The binder covered a patch of strands and loops on an SH3b domain-containing protein from Pseudomonadota. This surface combined a loop rich in proline and threonine, several aromatic side chains, and scattered charged and polar groups. The binder was a helical miniprotein of 63 residues that met the target mainly through its second and third helices. All structures and binding outcomes described here were computed, and none was measured.

Target sequence: MKLTRKSALLTVVGFSAIFATQALADRCKVMDPTGTPLNVRSAPQGRVIGQLPNGAQVQMVETEDDARGKIWARITRMDGRPVGWVFREFVSCY

Starting binder sequence: MSAEARRIIRELEEILENPRSLSEIRRVIRRARDFRRERGDPDAESEIFELLWQVLELLRALQ

Predicted structure:
Amino acid sequence: MKLTRKSALLTVVGFSAIFATQALADRCKVMDPTGTPLNVRSAPQGRVIGQLPNGAQVQMVETEDDARGKIWARITRMDGRPVGWVFREFVSCY
Amino acid sequence: MSAEARRIIRELEEILENPRSLSEIRRVIRRARDFRRERGDPDAESEIFELLWQVLELLRALQ
């Protein structure tokens, strides 16, 4: 009788890499030259759930295109606490 | 695009074509900012942003 082993595929590298690079850009700020507070939304194209003042410091942790090709950024506070989704164009990273 | 967003765009465009007074310009700026903050329209956001920026530059030049 041959020994049958279920060898677990060691393909968890993706999850570890994601956590290791949590921020796409970890030093960013809200930048709208009109000075308008930036709406924070629950999802790309989603409901307004809050607002950030111009100059607020944030981290950008992922981006997503919507169906119309606009780029959205998911942002957190500088300590990593979640905030929500904003238009990428109003986030300036340095 | 919502009907309100279209009205905001039209008001900003009219200021750029024929600025009338500083108080009128400031009023339209306030309405555009209030619209973006209170409701907004994701489909119109970039256009309203660009027009609002141009109107703010116009206000700066006239002062």

Each candidate was made by mutating the current lead, the best-ranked binder up to that point, beginning with the starting design.

## Candidate 1: Ser46Lys and Leu56Tyr

In binder helix 3, Ser46 hydrogen-bonded to target Glu89, and Leu56 rested against target Thr34. With lysine and tyrosine in their places, the candidate ranked far lower than the start. No reliable binding pose emerged. Either larger side chain may have crowded the interface, but their effects could not be separated.

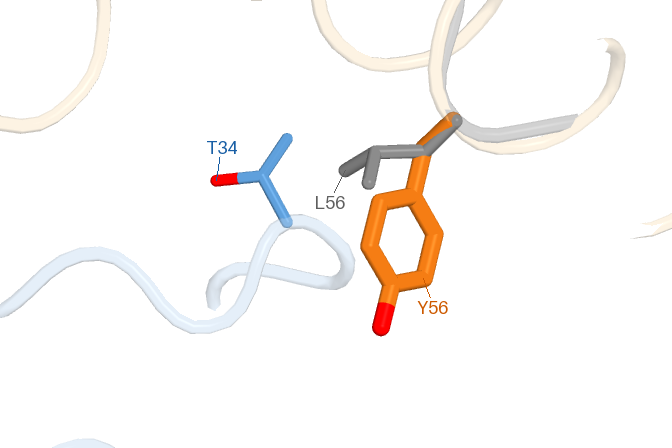
Leu56Tyr beside target Thr34, overlaid on the earlier pose, with the old side chain gray, the new one orange and the target residue blue. Dashes in these pictures mark polar contacts in a single prediction; the text follows the consensus of the predictions, so the two can differ.

## Candidate 2: Arg36Tyr and Leu52Ile

Binder Arg36, in helix 2, formed a salt bridge with target Asp32, hydrogen bonds to target Thr34 and Thr36, and a backbone hydrogen bond to target Asn39. Binder Leu52, in helix 3, touched target Thr34. The predicted effect of mutating both was strongly negative, and the binder could not be placed with confidence. Loss of the arginine's polar network was a plausible cause, although isoleucine may have contributed.

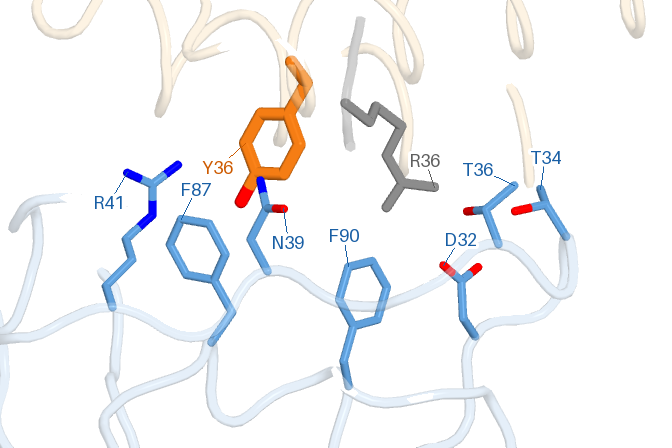
Arg36Tyr among target residues including Asp32, Thr34, Thr36 and Asn39.

## Candidate 3: Arg33Lys

Arg33, in binder helix 2, donated a hydrogen bond to the backbone of target Thr34. The lysine variant ranked higher and became the current lead. Lysine kept the bond and the positive charge, while binder Asp43 gained a hydrogen bond to target Gln45. The smaller charged group may have let the binder settle slightly differently.

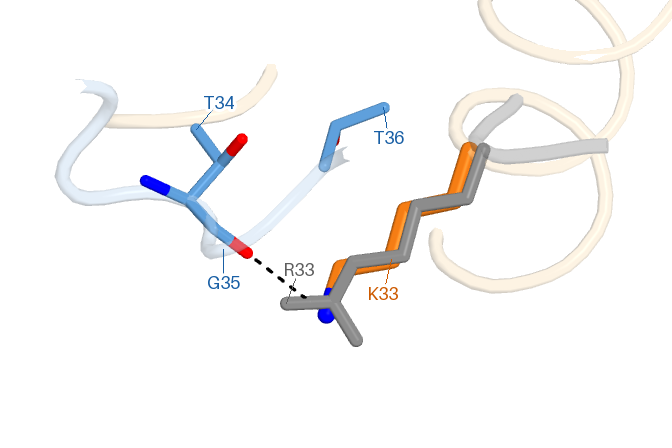
Arg33Lys beside target Thr34, Gly35 and Thr36.

## Candidate 4: Arg20Ser

Arg20 lay in a binder loop and had no lasting contact with the target. Changing it to serine left the ranking about the same, and the mutation was not kept. Serine likewise made no steady contact. The hydrogen bond from binder Asp43 to target Gln45 disappeared, suggesting that this bond alone did not explain the previous gain.

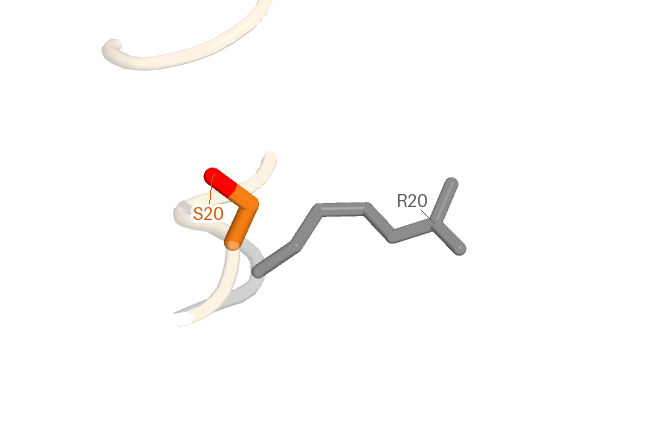
Arg20Ser, with no target residue near enough to be drawn.

## Candidate 5: Glu45Asp

Glu45, in binder helix 3, lay against target Phe87 and Phe90. Shortening it to aspartate produced a far poorer predicted binder, with no dependable pose. Because the charge was unchanged, glutamate's extra methylene probably mattered, either for reaching the aromatic rings or for supporting the helix, which aspartate does less well.

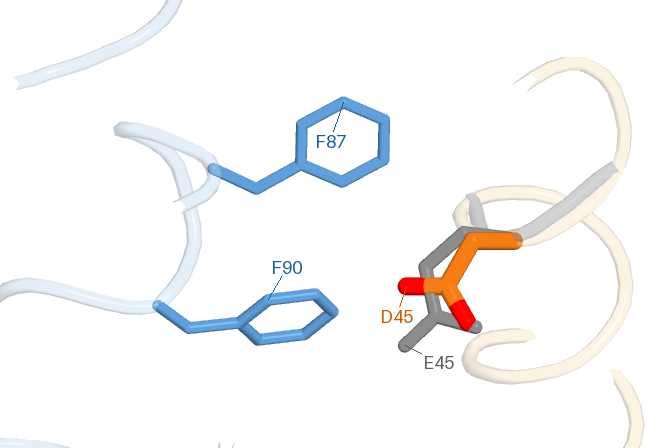
Glu45Asp overlaid on the earlier pose, beside target Phe87 and Phe90.

## Candidate 6: Phe49Gln

From helix 3, binder Phe49 contacted target Asp32, Pro33, Thr34 and Phe90. Glutamine here had a strongly negative predicted effect. The complex had no well-defined arrangement, probably because a flexible, polar amide could not replace a broad nonpolar ring between the target's proline-bearing loop and its phenylalanine.

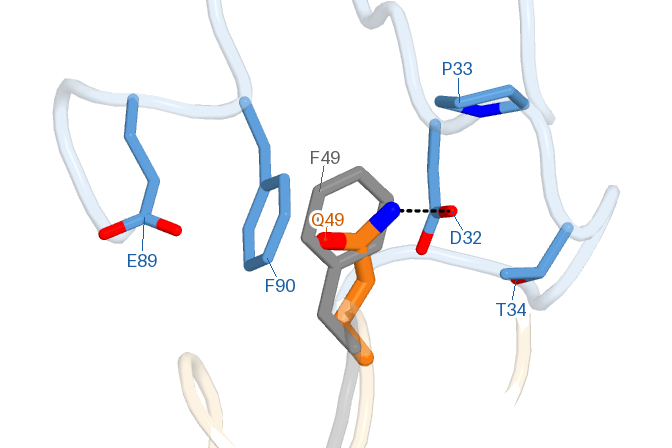
Phe49Gln with target Asp32, Pro33, Thr34, Glu89 and Phe90.

## Candidate 7: Phe49Met and Leu56Val

Methionine replaced the same binder ring, which spanned target Asp32 to Thr34 and Phe90, and valine replaced the leucine touching target Thr34. This candidate ranked far below the current lead. Binder Met49 still reached target Pro33 and Phe90 but lost the other contacts, and binder Val56 made no steady contact. Hydrophobic character alone seemed insufficient without the size and shape to cover the loop, though neither mutation was isolated.

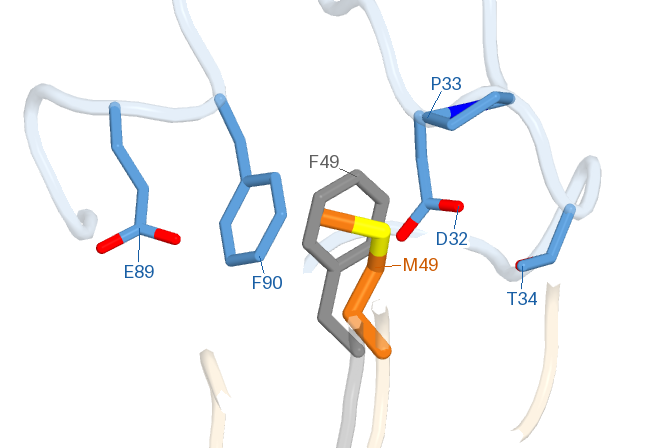
Phe49Met with target Asp32, Pro33, Thr34, Glu89 and Phe90.

## Candidate 8: Arg37Tyr and Glu45Ile

Binder Arg37, in helix 2, leaned on target Gln51 and made a backbone hydrogen bond to it, while binder Glu45 met target Phe87 and Phe90. The double mutant was a much poorer predicted binder. It yielded no trustworthy pose, so contacts could not show whether the bulky tyrosine, the branched isoleucine or both were responsible.

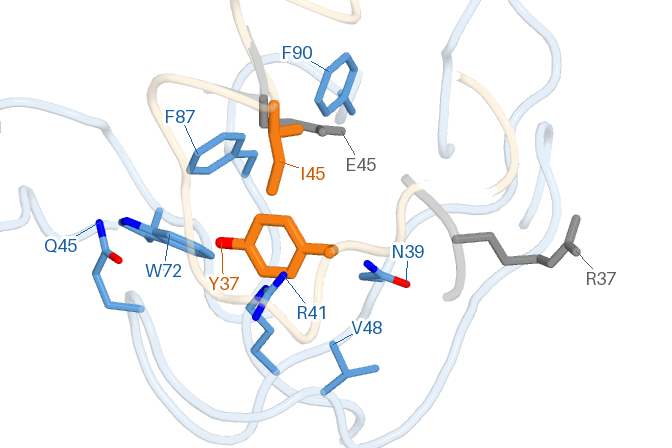
Arg37Tyr and Glu45Ile overlaid on the earlier pose, with target residues including Asn39, Phe87 and Phe90.

## Candidate 9: Arg36Asn

This mutation changed only binder Arg36, the partner of target Asp32, Thr34, Thr36 and Asn39. The predicted effect was strongly negative, leaving the binding mode uncertain. Asparagine can form hydrogen bonds, but it is short and neutral, so the site probably depended on arginine's reach and its charge opposite the target aspartate.

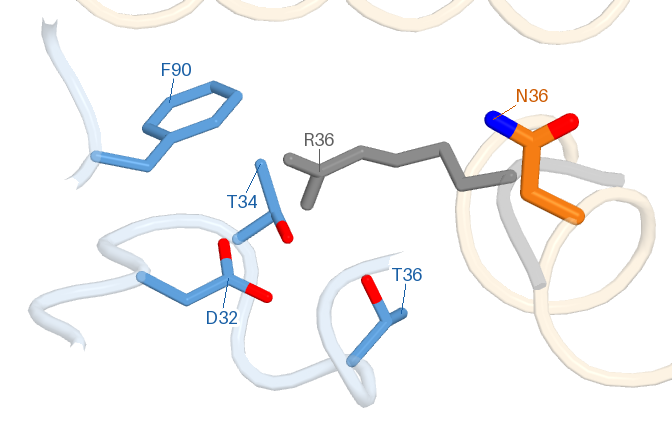
Arg36Asn with target Asp32, Thr34, Thr36 and Phe90.

## Candidate 10: Trp53Leu

Trp53, in binder helix 3, sat against target Pro33. With leucine there, the design ranked lower. Leucine touched both Pro33 and Thr34 of the target, so lost partners did not explain the decline. A flat aromatic face often pairs well with a proline ring, and the quality of that packing may have mattered more.

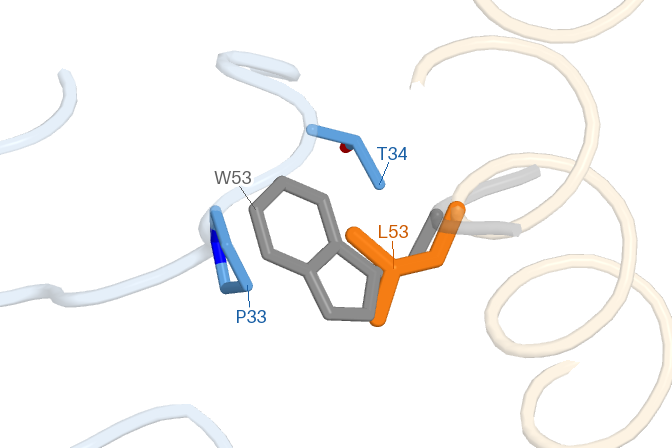
Trp53Leu beside target Pro33 and Thr34.

## Candidate 11: Pro42Asp

Binder Pro42, at the beginning of helix 3, nestled among target Arg41, Gln45 and Trp72. Aspartate made the design a far poorer predicted binder, and no convincing complex was obtained. Despite the nearby target arginine, a carboxylate probably suited this spot less than a compact, rigid ring that could pack against tryptophan without burying a charge.

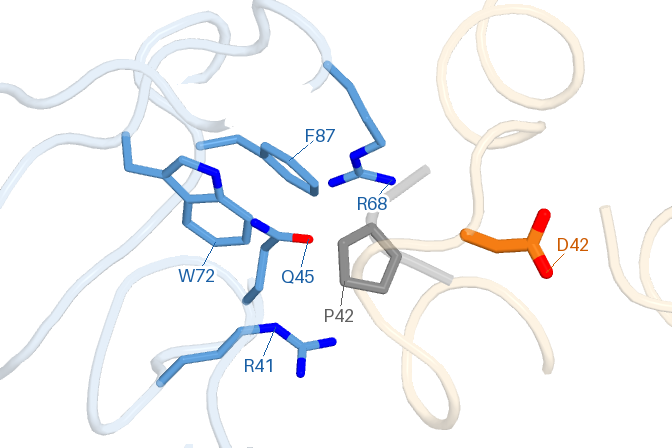
Pro42Asp among target Arg41, Gln45, Arg68, Trp72 and Phe87.

## Candidate 12: Arg39Asn and Leu56Ile

Binder Arg39, in the loop between helices 2 and 3, only grazed target Asn39 and Arg41, while binder Leu56 touched target Thr34. Together the mutations had a positive predicted effect, and both joined Arg33Lys in the current lead. Binder Asn39 formed a backbone hydrogen bond to target Arg41, and binder Ile56 preserved the threonine contact. The new bond or reduced repulsion between arginines may have helped, but neither mutation could be credited alone.

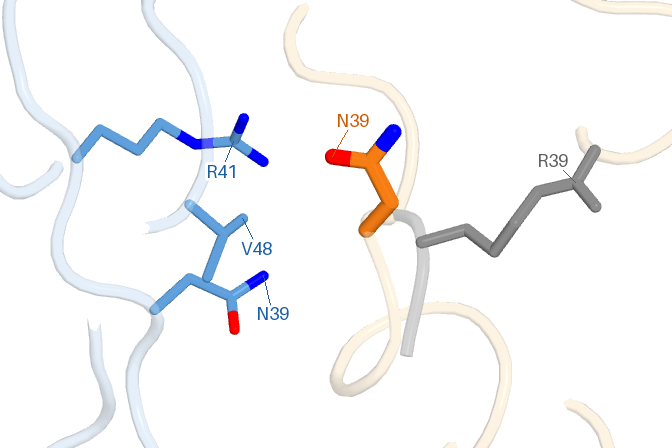
Binder mutation Arg39Asn near target Asn39, Arg41 and Val48.

## Candidate 13: Arg37Tyr

In the current lead, binder Arg37 lay against target Pro37 and Gln51, with a backbone hydrogen bond to the latter. Tyrosine, introduced alone this time, ranked far lower. It retained both packing contacts but lost the hydrogen bond, suggesting that the rigid ring hindered a close backbone approach.

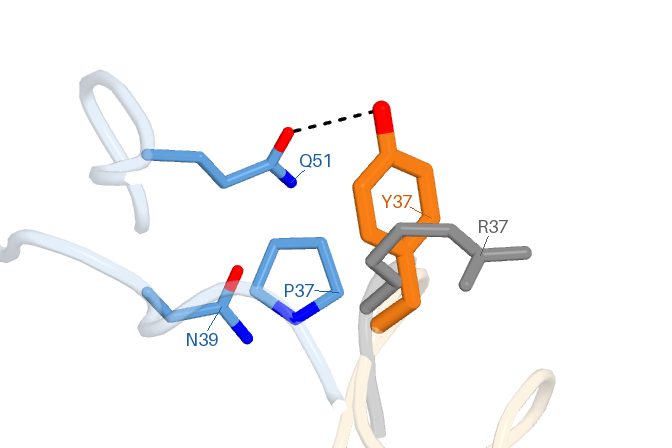
Arg37Tyr beside target Pro37, Asn39 and Gln51.

## Candidate 14: Glu45Thr

Threonine replaced the binder glutamate that rested on target Phe87 and Phe90. The result was a much poorer predicted binder whose position on the target was unresolved. Threonine is short and branches near the backbone, so it may have both fallen short of the rings and weakened helix 3.

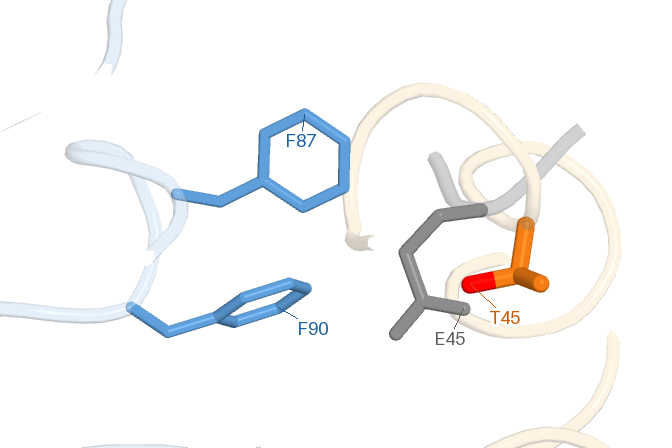
Glu45Thr overlaid on the earlier pose, beside target Phe87 and Phe90.

## Candidate 15: Trp53Leu

Binder Trp53 still contacted target Pro33 when the leucine mutation was repeated in the updated lead. The predicted effect was again negative. Leucine touched target Pro33 and Thr34 as before, and the agreement across two backgrounds supported a preference for the larger aromatic surface.

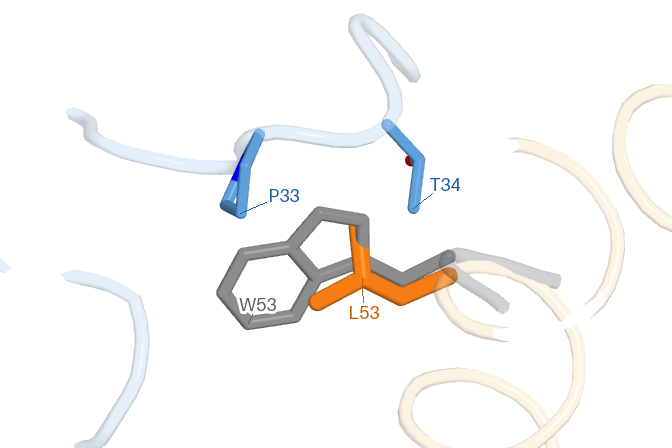
Trp53Leu with target Pro33 and Thr34.

## Candidate 16: Arg37Met

Methionine replaced binder Arg37, which adjoined target Pro37 and Gln51. This candidate ranked higher and became the current lead. Binder Met37 no longer packed against target Gln51, but it kept the backbone hydrogen bond to it and the contact with target Pro37. A flexible, unbranched chain apparently preserved the geometry that tyrosine disturbed, and an uncharged one may have suited the proline better than arginine did.

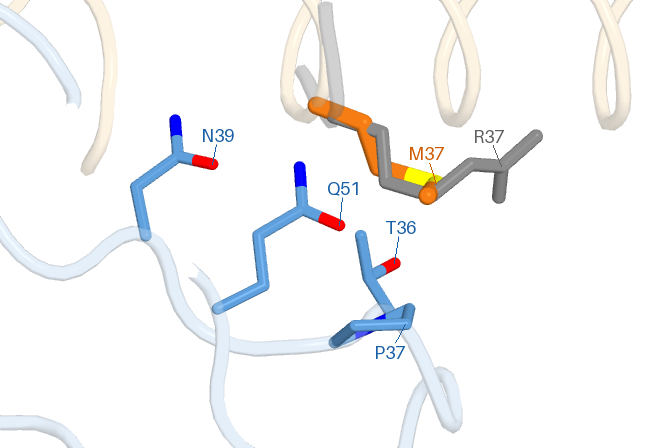
Arg37Met with target Thr36, Pro37, Asn39 and Gln51.

## Candidate 17: Ile56Arg

Binder Ile56 contacted target Thr34 from helix 3. Substituting arginine had a strongly negative predicted effect and left no reliable pose. A long, charged side chain probably fitted poorly where leucine and isoleucine had each offered the threonine a modest nonpolar surface.

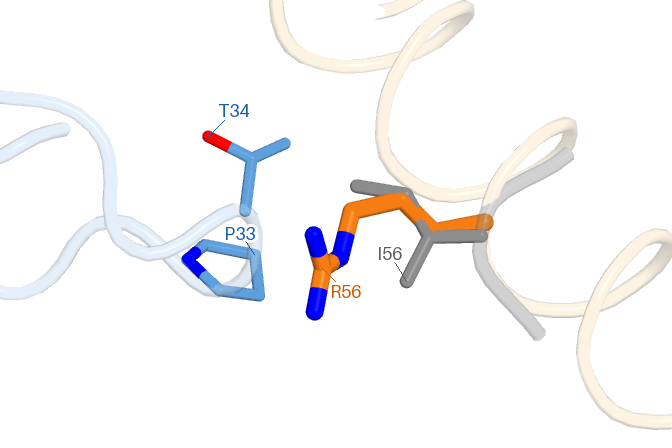
Ile56Arg beside target Pro33 and Thr34.

## Candidate 18: Glu45Met

Binder Glu45, the neighbor of target Phe87 and Phe90, was changed to methionine. The variant ranked far lower and could not be confidently positioned. Methionine usually packs well against aromatic rings, so packing alone did not explain this result. Taken with the aspartate and threonine variants, it suggested that both glutamate's length and its carboxylate mattered.

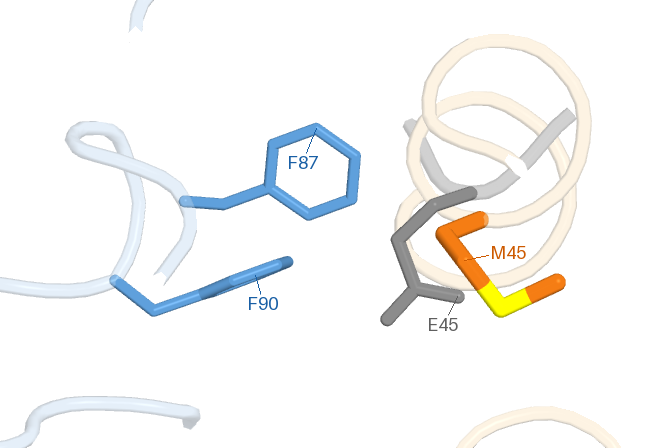
Glu45Met overlaid on the earlier pose, beside target Phe87 and Phe90.

## Candidate 19: Arg36Leu and Asp43Glu

Binder Arg36 held the polar network around target Asp32, while binder Asp43, in helix 3, formed a salt bridge with target Arg68 and a hydrogen bond to target Gln45. Mutating both gave a far poorer predicted binder without a credible pose. Leucine's inability to make arginine's side-chain bonds was a likely cause, consistent with the other substitutions there. The separate effect of Asp43Glu remained unknown.

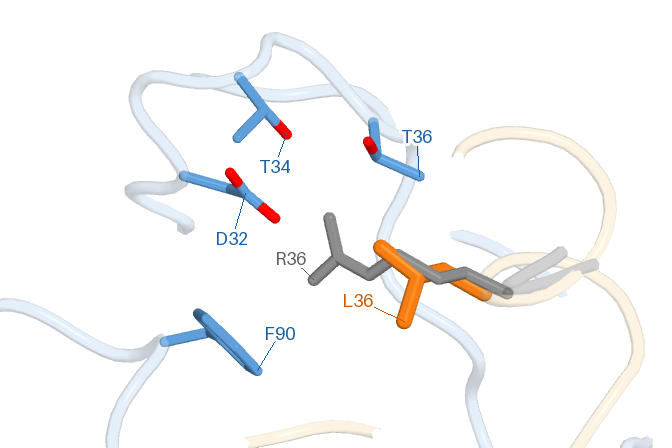
Arg36Leu overlaid on the earlier pose, with target Asp32, Thr34, Thr36 and Phe90.

## The best design and the target's preferences

Candidate 16 was the best design overall and ranked far higher than the start, with a confidently predicted interface. It carried Arg33Lys, Arg37Met, Arg39Asn and Leu56Ile.

Final binder sequence: MSAEARRIIRELEEILENPRSLSEIRRVIRRAKDFRMENGDPDAESEIFELLWQVIELLRALQ

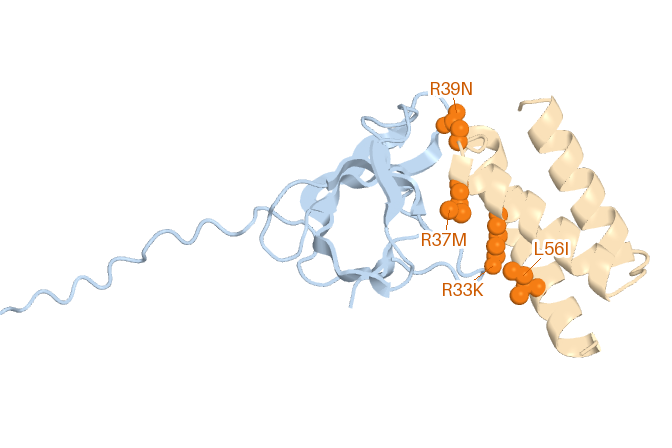
The whole final complex, with the target pale blue, the binder pale orange and side chains that differ from the start as orange spheres.

The predictions favored an interface carried by four binder residues: Arg36, long and positive, for target Asp32 and the neighboring threonines; Pro42, compact and nonpolar, against target Trp72; Glu45, with its full length and carboxylate, beside target Phe87 and Phe90; and Phe49, aromatic, between target Pro33 and Phe90. Binder Trp53 was also preferred over leucine against target Pro33, by a smaller margin.

Around that core, the predictions favored lysine at binder position 33, a flexible nonpolar chain at 37, and asparagine at 39 together with isoleucine at 56. Binder Asp43, Ser46 and Leu52 kept their contacts with target Arg68, Glu89 and Thr34, respectively, but were never varied alone. The changes to avoid, according to the predictions, were replacements of the core residues, even conservative ones such as Glu45Asp, along with a bulky ring at binder position 37 and a long, charged side chain at 56.